A binder at this site must cover exposed hydrophobic side chains on a helical surface while satisfying the acidic and polar groups between them. The target is an EthD domain-containing protein from Leotiomycetes, and the binder is an antibody Fv. All structures and effects here come from modelling, not measurement, and real binding may differ.

Target: MAPPGLLWVNSKITSPQVSKDSFNKWYNQVHIPDIFASQGIESACRYKSTNPSADHPYLALYHIKDLDFLISAEFQAIPRTSTDYFPGPTHLCFDYAHFTSRIYEHIDTYEPDPVVSAAQRILISLL

Starting Fv: VH: QVQLVESGGGVVQPGGSLRLSCAASGFTFSYYNMHWVRQVPGKGLEWVAIIFNDEDFKYYADSVQGRFTISRDNSKKTLFLRMNSLRAEDTAVYYCAKFDQRVKALKYWGQGTLVTVSS VL: DIQMTQSPSTLSASVGDRVTITCRASQGVKNILAWYQQKPGKAPKLLIYKASNLASGVPSRFSGSGSGTEFTLTITSLQPEDFATYYCQQSYRPGTFGQGTKVEIK

The predicted pose of the binder on its target:
């Protein structure tokens, strides 16, 4: 099993045919669920740059338990089309947005008080 | 119709270098990850490397890590494998291959190009 | 790293025979296993994908079964064009191939 790590994905919209709202709806409601369905992703977070000049203003971070998953058939088979969010004839996200990726191996995790903090998080989630 | 054509194979001395090319047609090359697979005489098939469509993510088999570099030129629809510090065990037919999402396997293969590492 | 072990390495058979080739993975690969046929001087040809699905244009005498760690390719009535080398490949992780099974005429 390869080490855990992070998949870092920037994106930008490259066509006026896809609005910011539509792109983010697709990402949140279709793409992230499709990624989780591949069963190799532990968690995902999405961010938007605060810099108005950012070339790729959208960021997705994926925590991965086994980095070898990124070169698996399951990861490579994640759908890249959506008829609801990307116009024809292809319906491919790549025709309407550009994505760039970086892969990082996990080194360590630092928390201010990991024992108390972990216990507090578990207790809060039960409330 | 997906077509993949390798070139650049030949005979090279140990420690030498060689660059393989794979010309792609029949699909939007820049949208897909690409693979190299080799076949050593007397042995079976061995996966060598993958490059993602964004060109930044590259991953190699342990046997070639640090010696081989996969790259691509999306505008020319061409995949490359630069092989440095070649060894006798790198003698093989080298195939480029494309993953098919529906079947979850390498469905499309080139004809292969032979690399011989020999004194 | 996931190791794929095929058996037998070589198989002698006659036209019309039923032949069975097995492939074992060192750890579970779900059903993400393909079988390829290769003839001399040619690239591998996909026969079976996702362990048991017949690829387009492949005769129905070929079948695949298994999941997890053990997989089988069966040819129910061997034809002259089936004398070739057969490889399994897992793609659950970085793709690894079995060492191959050469099917020869008896």
């Amino acid at each position: 099993m390869a080490p855990p790590g992070l998949l870092w994905v920037n994106s930008k919209i490259t066509s006026p045919q896809v609005s910011k709202d539509s792109f983010n709806k697709w990402y949140n409601q279709v793409h992230i669920p499709d990624i989780f369905a591949s069963q190799g992703i532990e968690s995902a977070c999405r961010y938007k740059s605060t810099n108005p000049s950012a070339d790729h203003p959208y960021l997705a971070l994926y925590h991965i338990k086994d980095l070898d998953f990124l070169i698996s058939a399951e990861f490579q088979a994640i759908p890249r089309t959506s008829t609801d969010y990307f116009p024809g004839p292809t319906h491919l996200c790549f025709d309407y947005a550009h994505f760039t990726s970086r892969i990082y191996e996990h080194i360590d995790t630092y928390e201010p008080d990991p024992v108390v903090s972990a216990a507090q998080r578990i207790l809060i989630s039960l409330l | 119709q997906v077509q993949l054509v390798e070139s650049g194979g030949g005979v090279v001395q140990p420690g030498g270098s060689l660059r393989l090319s794979c010309a792609a047609s029949g699909f939007t090359f820049s949208y897909y990850n690409m693979h190299w697979v080799r076949q050593v005489p007397g042995k079976g098939l061995e996966w060598v490397a993958i490059i993602f469509n964004d060109e930044d993510f590259k991953y190699y088999a342990d046997s070639v890590q640090g010696r081989f570099t996969i790259s691509r030129d999306n505008s020319k629809k061409t995949l490359f494998l630069r092989m440095n510090s070649l060894r006798a065990e790198d003698t093989a037919v080298y195939y480029c291959a494309k993953f098919d999402q529906r079947v979850k396997a390498l469905k499309y293969w080139g004809q292969g190009t032979l690399v011989t590492v020999s004194s | 790293d996931i190791q794929m072990t095929q058996s037998p390495s070589t198989l002698s058979a006659s036209v019309g025979d039923r032949v069975t080739i097995t492939c074992r993975a060192s750890q579970g690969v779900k059903n993400i296993l393909a079988w390829y046929q290769q003839k001399p001087g040619k690239a591998p040809k996909l026969l079976i994908y996702k362990a048991s699905n017949l690829a387009s244009g492949v005769p129905s005498r070929f079948s695949g079964s298994g999941s997890g760690t053990e997989f089988t390719l069966t040819i129910t009535s061997l034809q002259p064009e089936d004398f070739a080398t057969y490889y399994c490949q897992q793609s659950y992780r970085p793709g690894t191939f079995g060492q191959g099974t050469k099917v020869e005429i008896k």

H: and L: mark the binder's heavy and light chains, each numbered sequentially; unprefixed residues are the target's. Each candidate is built on and compared with the reference, the best design so far.

## Candidate 1

Mutating H:Asp54 to Asn, H:Tyr59 to Ile, H:Phe99 to Gln and L:Pro94 to Val gives a far poorer predicted binder. In the reference, H:Asp54 hydrogen-bonds to Ser101, H:Tyr59 and L:Pro94 contact Asp68 and Ile71, and H:Phe99 rests on Ala73 and Gln76. Losing aromatic bulk may matter, but the candidate has no reliable pose to show it.

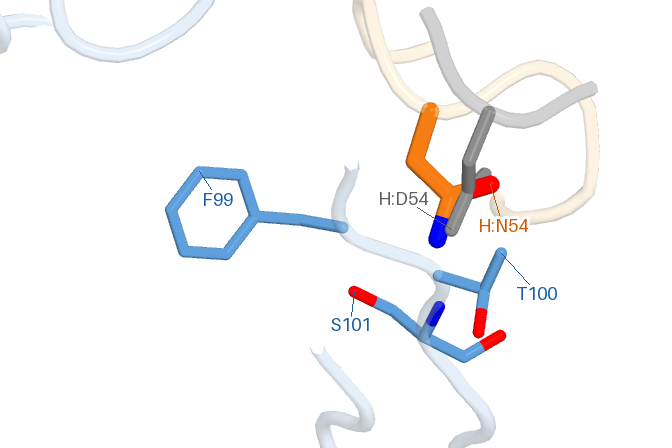
H:Asp54 to Asn, overlaid on the reference pose near Phe99, Thr100 and Ser101 (old side chain gray, new orange, target blue). These views use one predicted model apiece and draw its polar contacts as dashes; the discussion ignores those that don't recur across predictions.

## Candidate 2

H:Tyr31 to Asn with L:Ser91 to Ile is predicted to be strongly deleterious. The tyrosine covers Leu92 and Phe94 and hydrogen-bonds to Asp95; the serine bonds to Ala73, backbone to backbone. Branched isoleucine might crowd that close approach, though without a dependable pose the cause is uncertain.

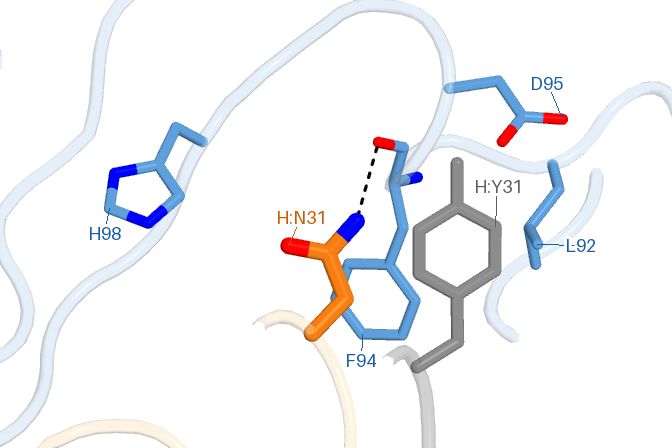
H:Tyr31 to Asn beside Leu92, Phe94, Asp95 and His98.

## Candidate 3

H:Phe57 to Gln and H:Gln101 to Ala make a better predicted binder. In CDR-H2, glutamine gives up the ring's contact with Ile71, keeps Ile103 and hydrogen-bonds to Ser101, plausibly suiting this partly polar strand. In CDR-H3, alanine loses a hydrogen bond to the Gln76 backbone but still touches Ala77. Both mutations enter the reference.

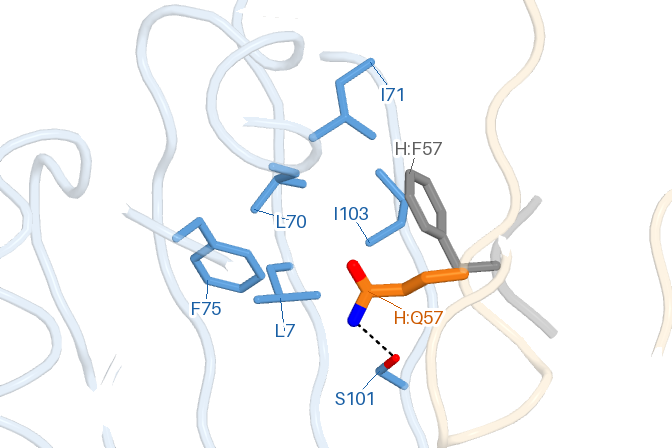
H:Phe57 to Gln near Ile71, Ser101 and Ile103.

## Candidate 4

With H:Phe99 to Ala and L:Arg93 to His, the Fv is a much poorer predicted binder. The phenylalanine lies against Ala73, Gln76 and Ala77, while the arginine pairs with Asp66 and touches Asp68 and Phe69. No trustworthy pose emerges. Alanine's small size or histidine's shorter reach and weaker charge could be responsible.

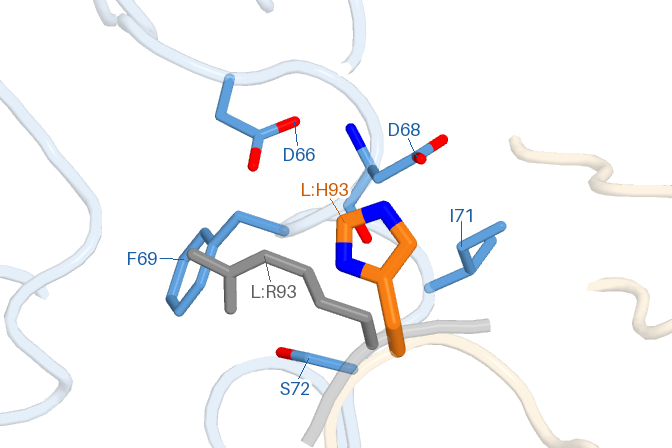
L:Arg93 to His, overlaid on the reference pose near Asp66, Asp68 and Phe69.

## Candidate 5

Changing H:Asn53 to Met and L:Pro94 to Arg is predicted to be beneficial. Methionine retains the contact with Phe94, offering it a more hydrophobic partner. In CDR-L3, arginine keeps proline's contact with Ile71 and turns simple packing against Asp68 into a salt bridge. Either could explain the gain, which comes despite H:Gln57 no longer packing against Ser101. This becomes the reference.

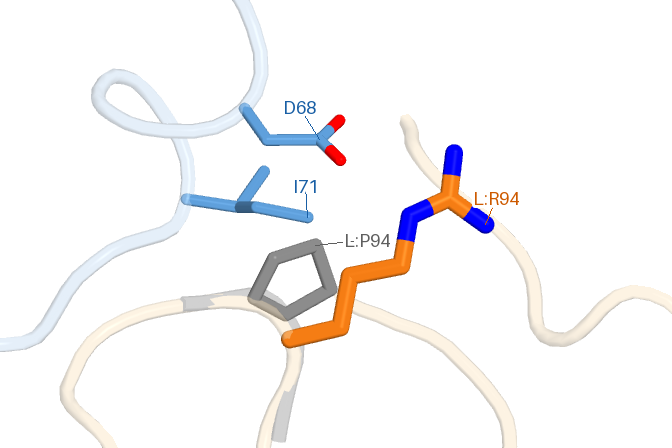
L:Pro94 to Arg beside Asp68 and Ile71.

## Candidate 6

H:Ser30 to Arg, H:Tyr31 to Ala, H:Asp54 to Asn and H:Lys104 to Leu together yield a better predicted binder. Previously out of steady contact, H:30 now forms a salt bridge with Asp95, perhaps replacing the tyrosine's hydrogen bond. H:Ala31 retains only Leu92, while H:Asn54 trades hydrogen bonding to Ser101 for contact with Phe94. H:Leu104 shifts from Ala77 to Ala73, a suitably nonpolar partner.

Elsewhere, H:Tyr59 replaces H:Gln57 against Ile103, and L:Lys30 loses its hydrogen bond to Gln39. All four mutations carry forward. Evidently H:Asn54, also in candidate 1, is tolerable in this setting.

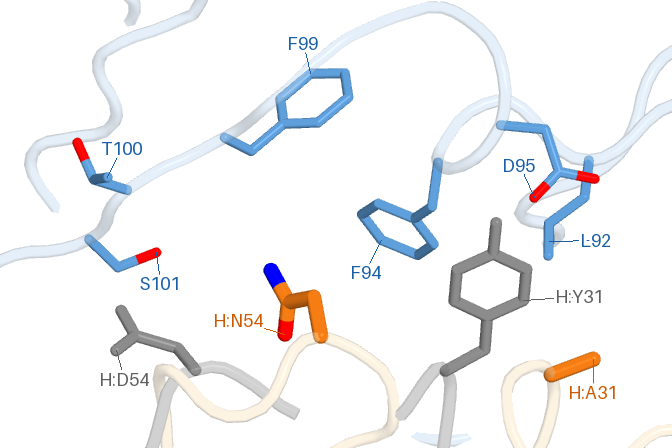
H:Tyr31 to Ala and H:Asp54 to Asn, with Leu92, Phe94, Asp95 and Ser101.

## Candidate 7

L:Ser91 to Gly plus L:Gly95 to Pro is predicted to be neutral. The backbone bond to Ala73 needs no side chain and survives, while proline merely grazes Ile71. L:Lys30 regains Gln39 and H:Phe99 reaches Ala77, but L:Asp1 nears the like-charged Asp68. The reference stands.

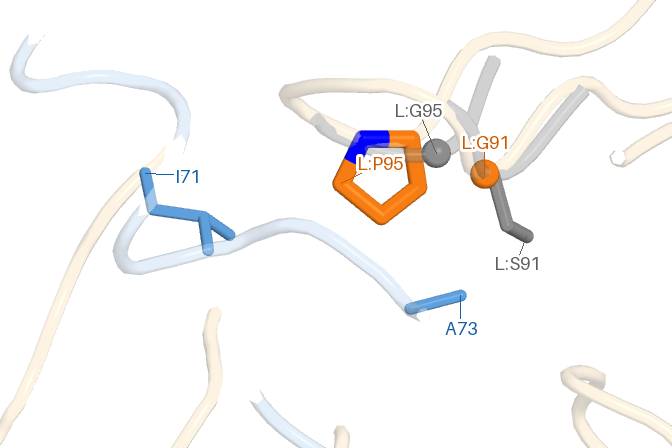
L:Ser91 to Gly and L:Gly95 to Pro near Ala73 and Ile71.

## Candidate 8

Pairing H:Tyr32 to His with L:Ser91 to Gly leaves predicted binding about the same. Neither ring at H:32 steadily engages the target, and glycine again preserves the bond to Ala73.

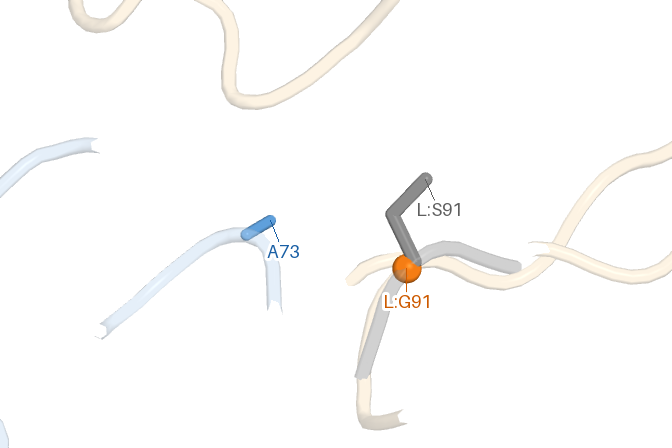
L:Ser91 to Gly beside Ala73.

## Candidate 9

H:Glu55 to Gly with L:Ser91 to Gly makes neither a better nor a poorer predicted binder. H:55 has no lasting contact before or after, so its charge seems dispensable, and the Ala73 bond holds.

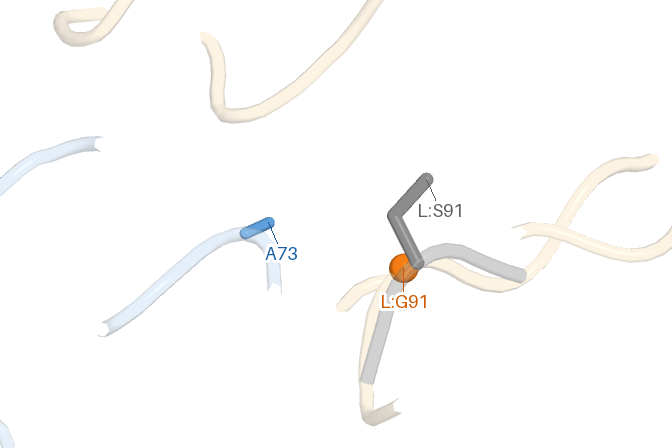
Ala73 with the L:Ser91 to Gly mutation.

## Candidate 10

The combination of H:Ala31 to Glu, H:Arg102 to Lys, L:Ala55 to Gln and L:Gly95 to Pro is predicted to be neutral. Glutamate only skims Thr90 and Leu92, where alanine sits against Leu92. Proline brushes Ile71, and the other positions stay out of steady contact.

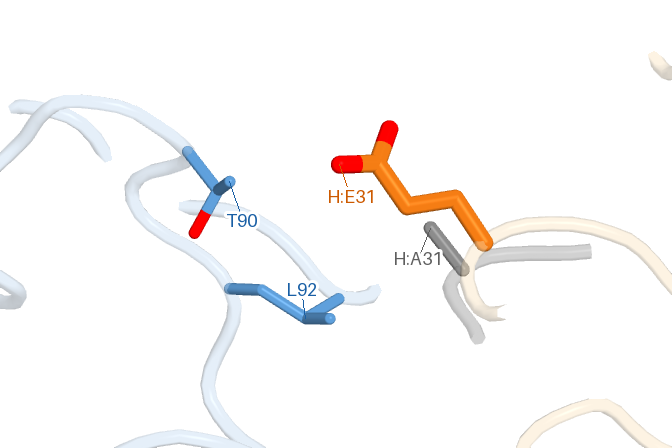
H:Ala31 to Glu near Thr90 and Leu92.

## Candidate 11

H:Arg102 to Glu and L:Ala55 to Gln bring no clear predicted change. Neither position holds a contact before or after, probably explaining why even a charge reversal is tolerated.

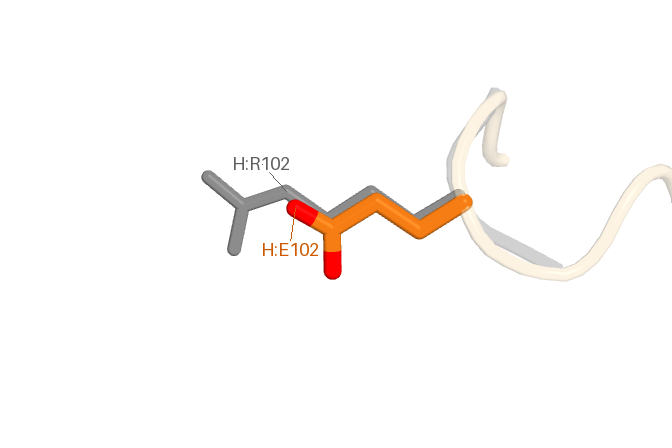
H:Arg102 to Glu, with no target residue close enough to draw.

## Candidate 12

A far poorer predicted binder results from H:Arg30 to Leu, H:Leu104 to Met, L:Tyr92 to Ala and L:Arg94 to Gly. H:Leu30 reaches Leu92 and Phe94 but forfeits the Asp95 salt bridge. Glycine loosens the packing on Ile71, and L:92, already marginal, loses its light touch on Glu74. Methionine spreads from Ala73 to Glu74 and Ala77. The added packing apparently cannot offset removing the arginines from an acidic surface, though neither is tested alone.

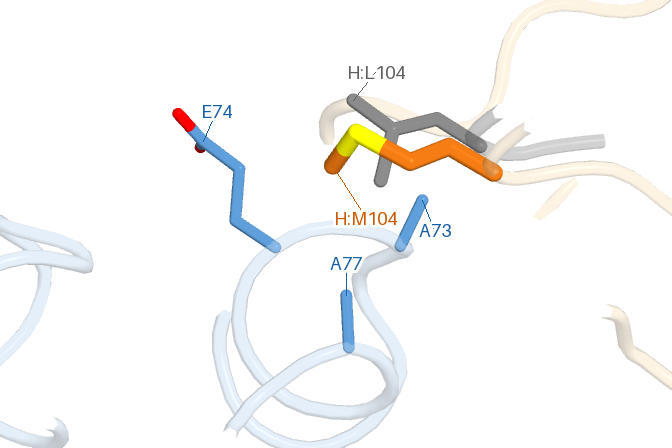
H:Leu104 to Met beside Ala73, Glu74 and Ala77.

## Candidate 13

For H:Val103 to Gly with L:Gly95 to Pro, the predicted effect is neutral. H:103 has no steady partner in either form, and proline again adds only a glancing contact with Ile71.

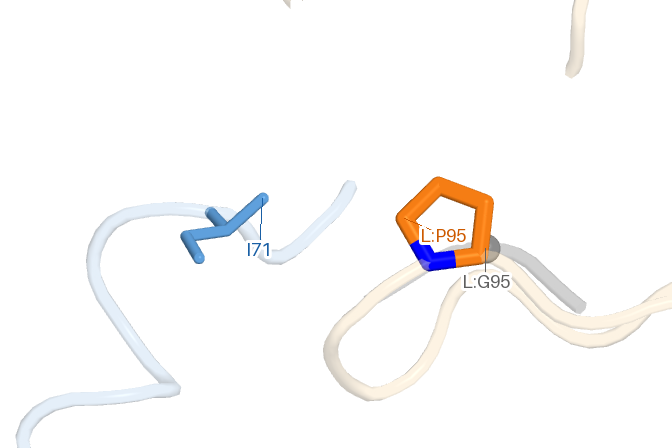
L:Gly95 to Pro near Ile71.

## Candidate 14

H:Ile50 to Leu and H:Asp56 to Ser give a comparable predicted binder. Leucine meets Gln76 as its isomer does, and H:56 stays at the fringe of the strand around Ser101.

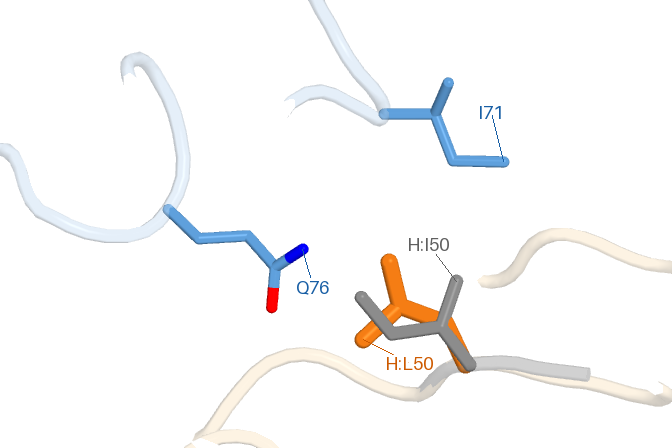
H:Ile50 to Leu near Ile71 and Gln76.

## Candidate 15

Combining H:Ile50 to Leu with H:Ala101 to Val is predicted to be neutral. Leucine touches Ile71 as well as Gln76, and valine takes over alanine's contact with Ala77. Slightly more hydrophobic contact brings no evident gain.

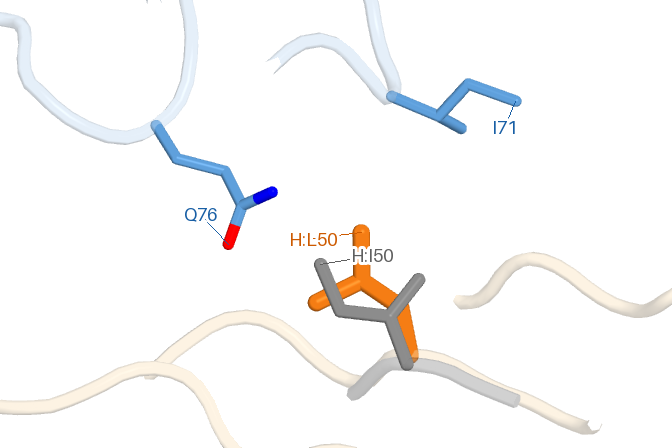
Ile71 and Gln76 with the H:Ile50 to Leu mutation.

## What the predictions favor

The best design is candidate 6, which includes the mutations of candidates 3 and 5. It is a far better predicted binder than the starting Fv, with a confidently modelled interface.

Final Fv: VH: QVQLVESGGGVVQPGGSLRLSCAASGFTFRAYNMHWVRQVPGKGLEWVAIIFMNEDQKYYADSVQGRFTISRDNSKKTLFLRMNSLRAEDTAVYYCAKFDARVLALKYWGQGTLVTVSS VL: DIQMTQSPSTLSASVGDRVTITCRASQGVKNILAWYQQKPGKAPKLLIYKASNLASGVPSRFSGSGSGTEFTLTITSLQPEDFATYYCQQSYRRGTFGQGTKVEIK

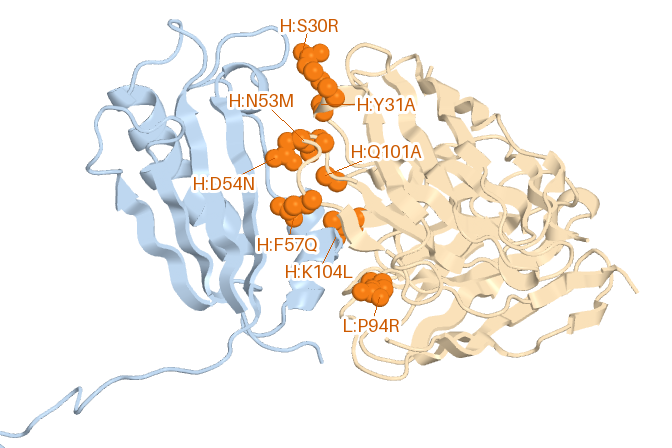
The final complex, target pale blue and binder pale orange, with side chains that differ from the start as orange spheres.

The predictions favor a hydrophobic core edged with positive charge. H:Trp47, H:Tyr59 and L:Arg94 cover Ile71, although the last no longer shows its Asp68 salt bridge. H:Phe52 meets Phe75, H:Phe99 and H:Leu104 cover Ala73, and H:Met53 lies against Phe94. Gln76 takes hydrogen bonds from H:Asn33 and H:His35. Around this core, long basic side chains pair with acids: H:Arg30 with Asp95, L:Lys30 with Glu74 and L:Arg93 with Asp66.

Small residues suffice at H:31, H:101 and L:91, while changes away from the interface offer little. The modelling argues against removing the interface arginines, replacing H:Phe99 or adding bulk at L:91, though each warning rests on combined mutations.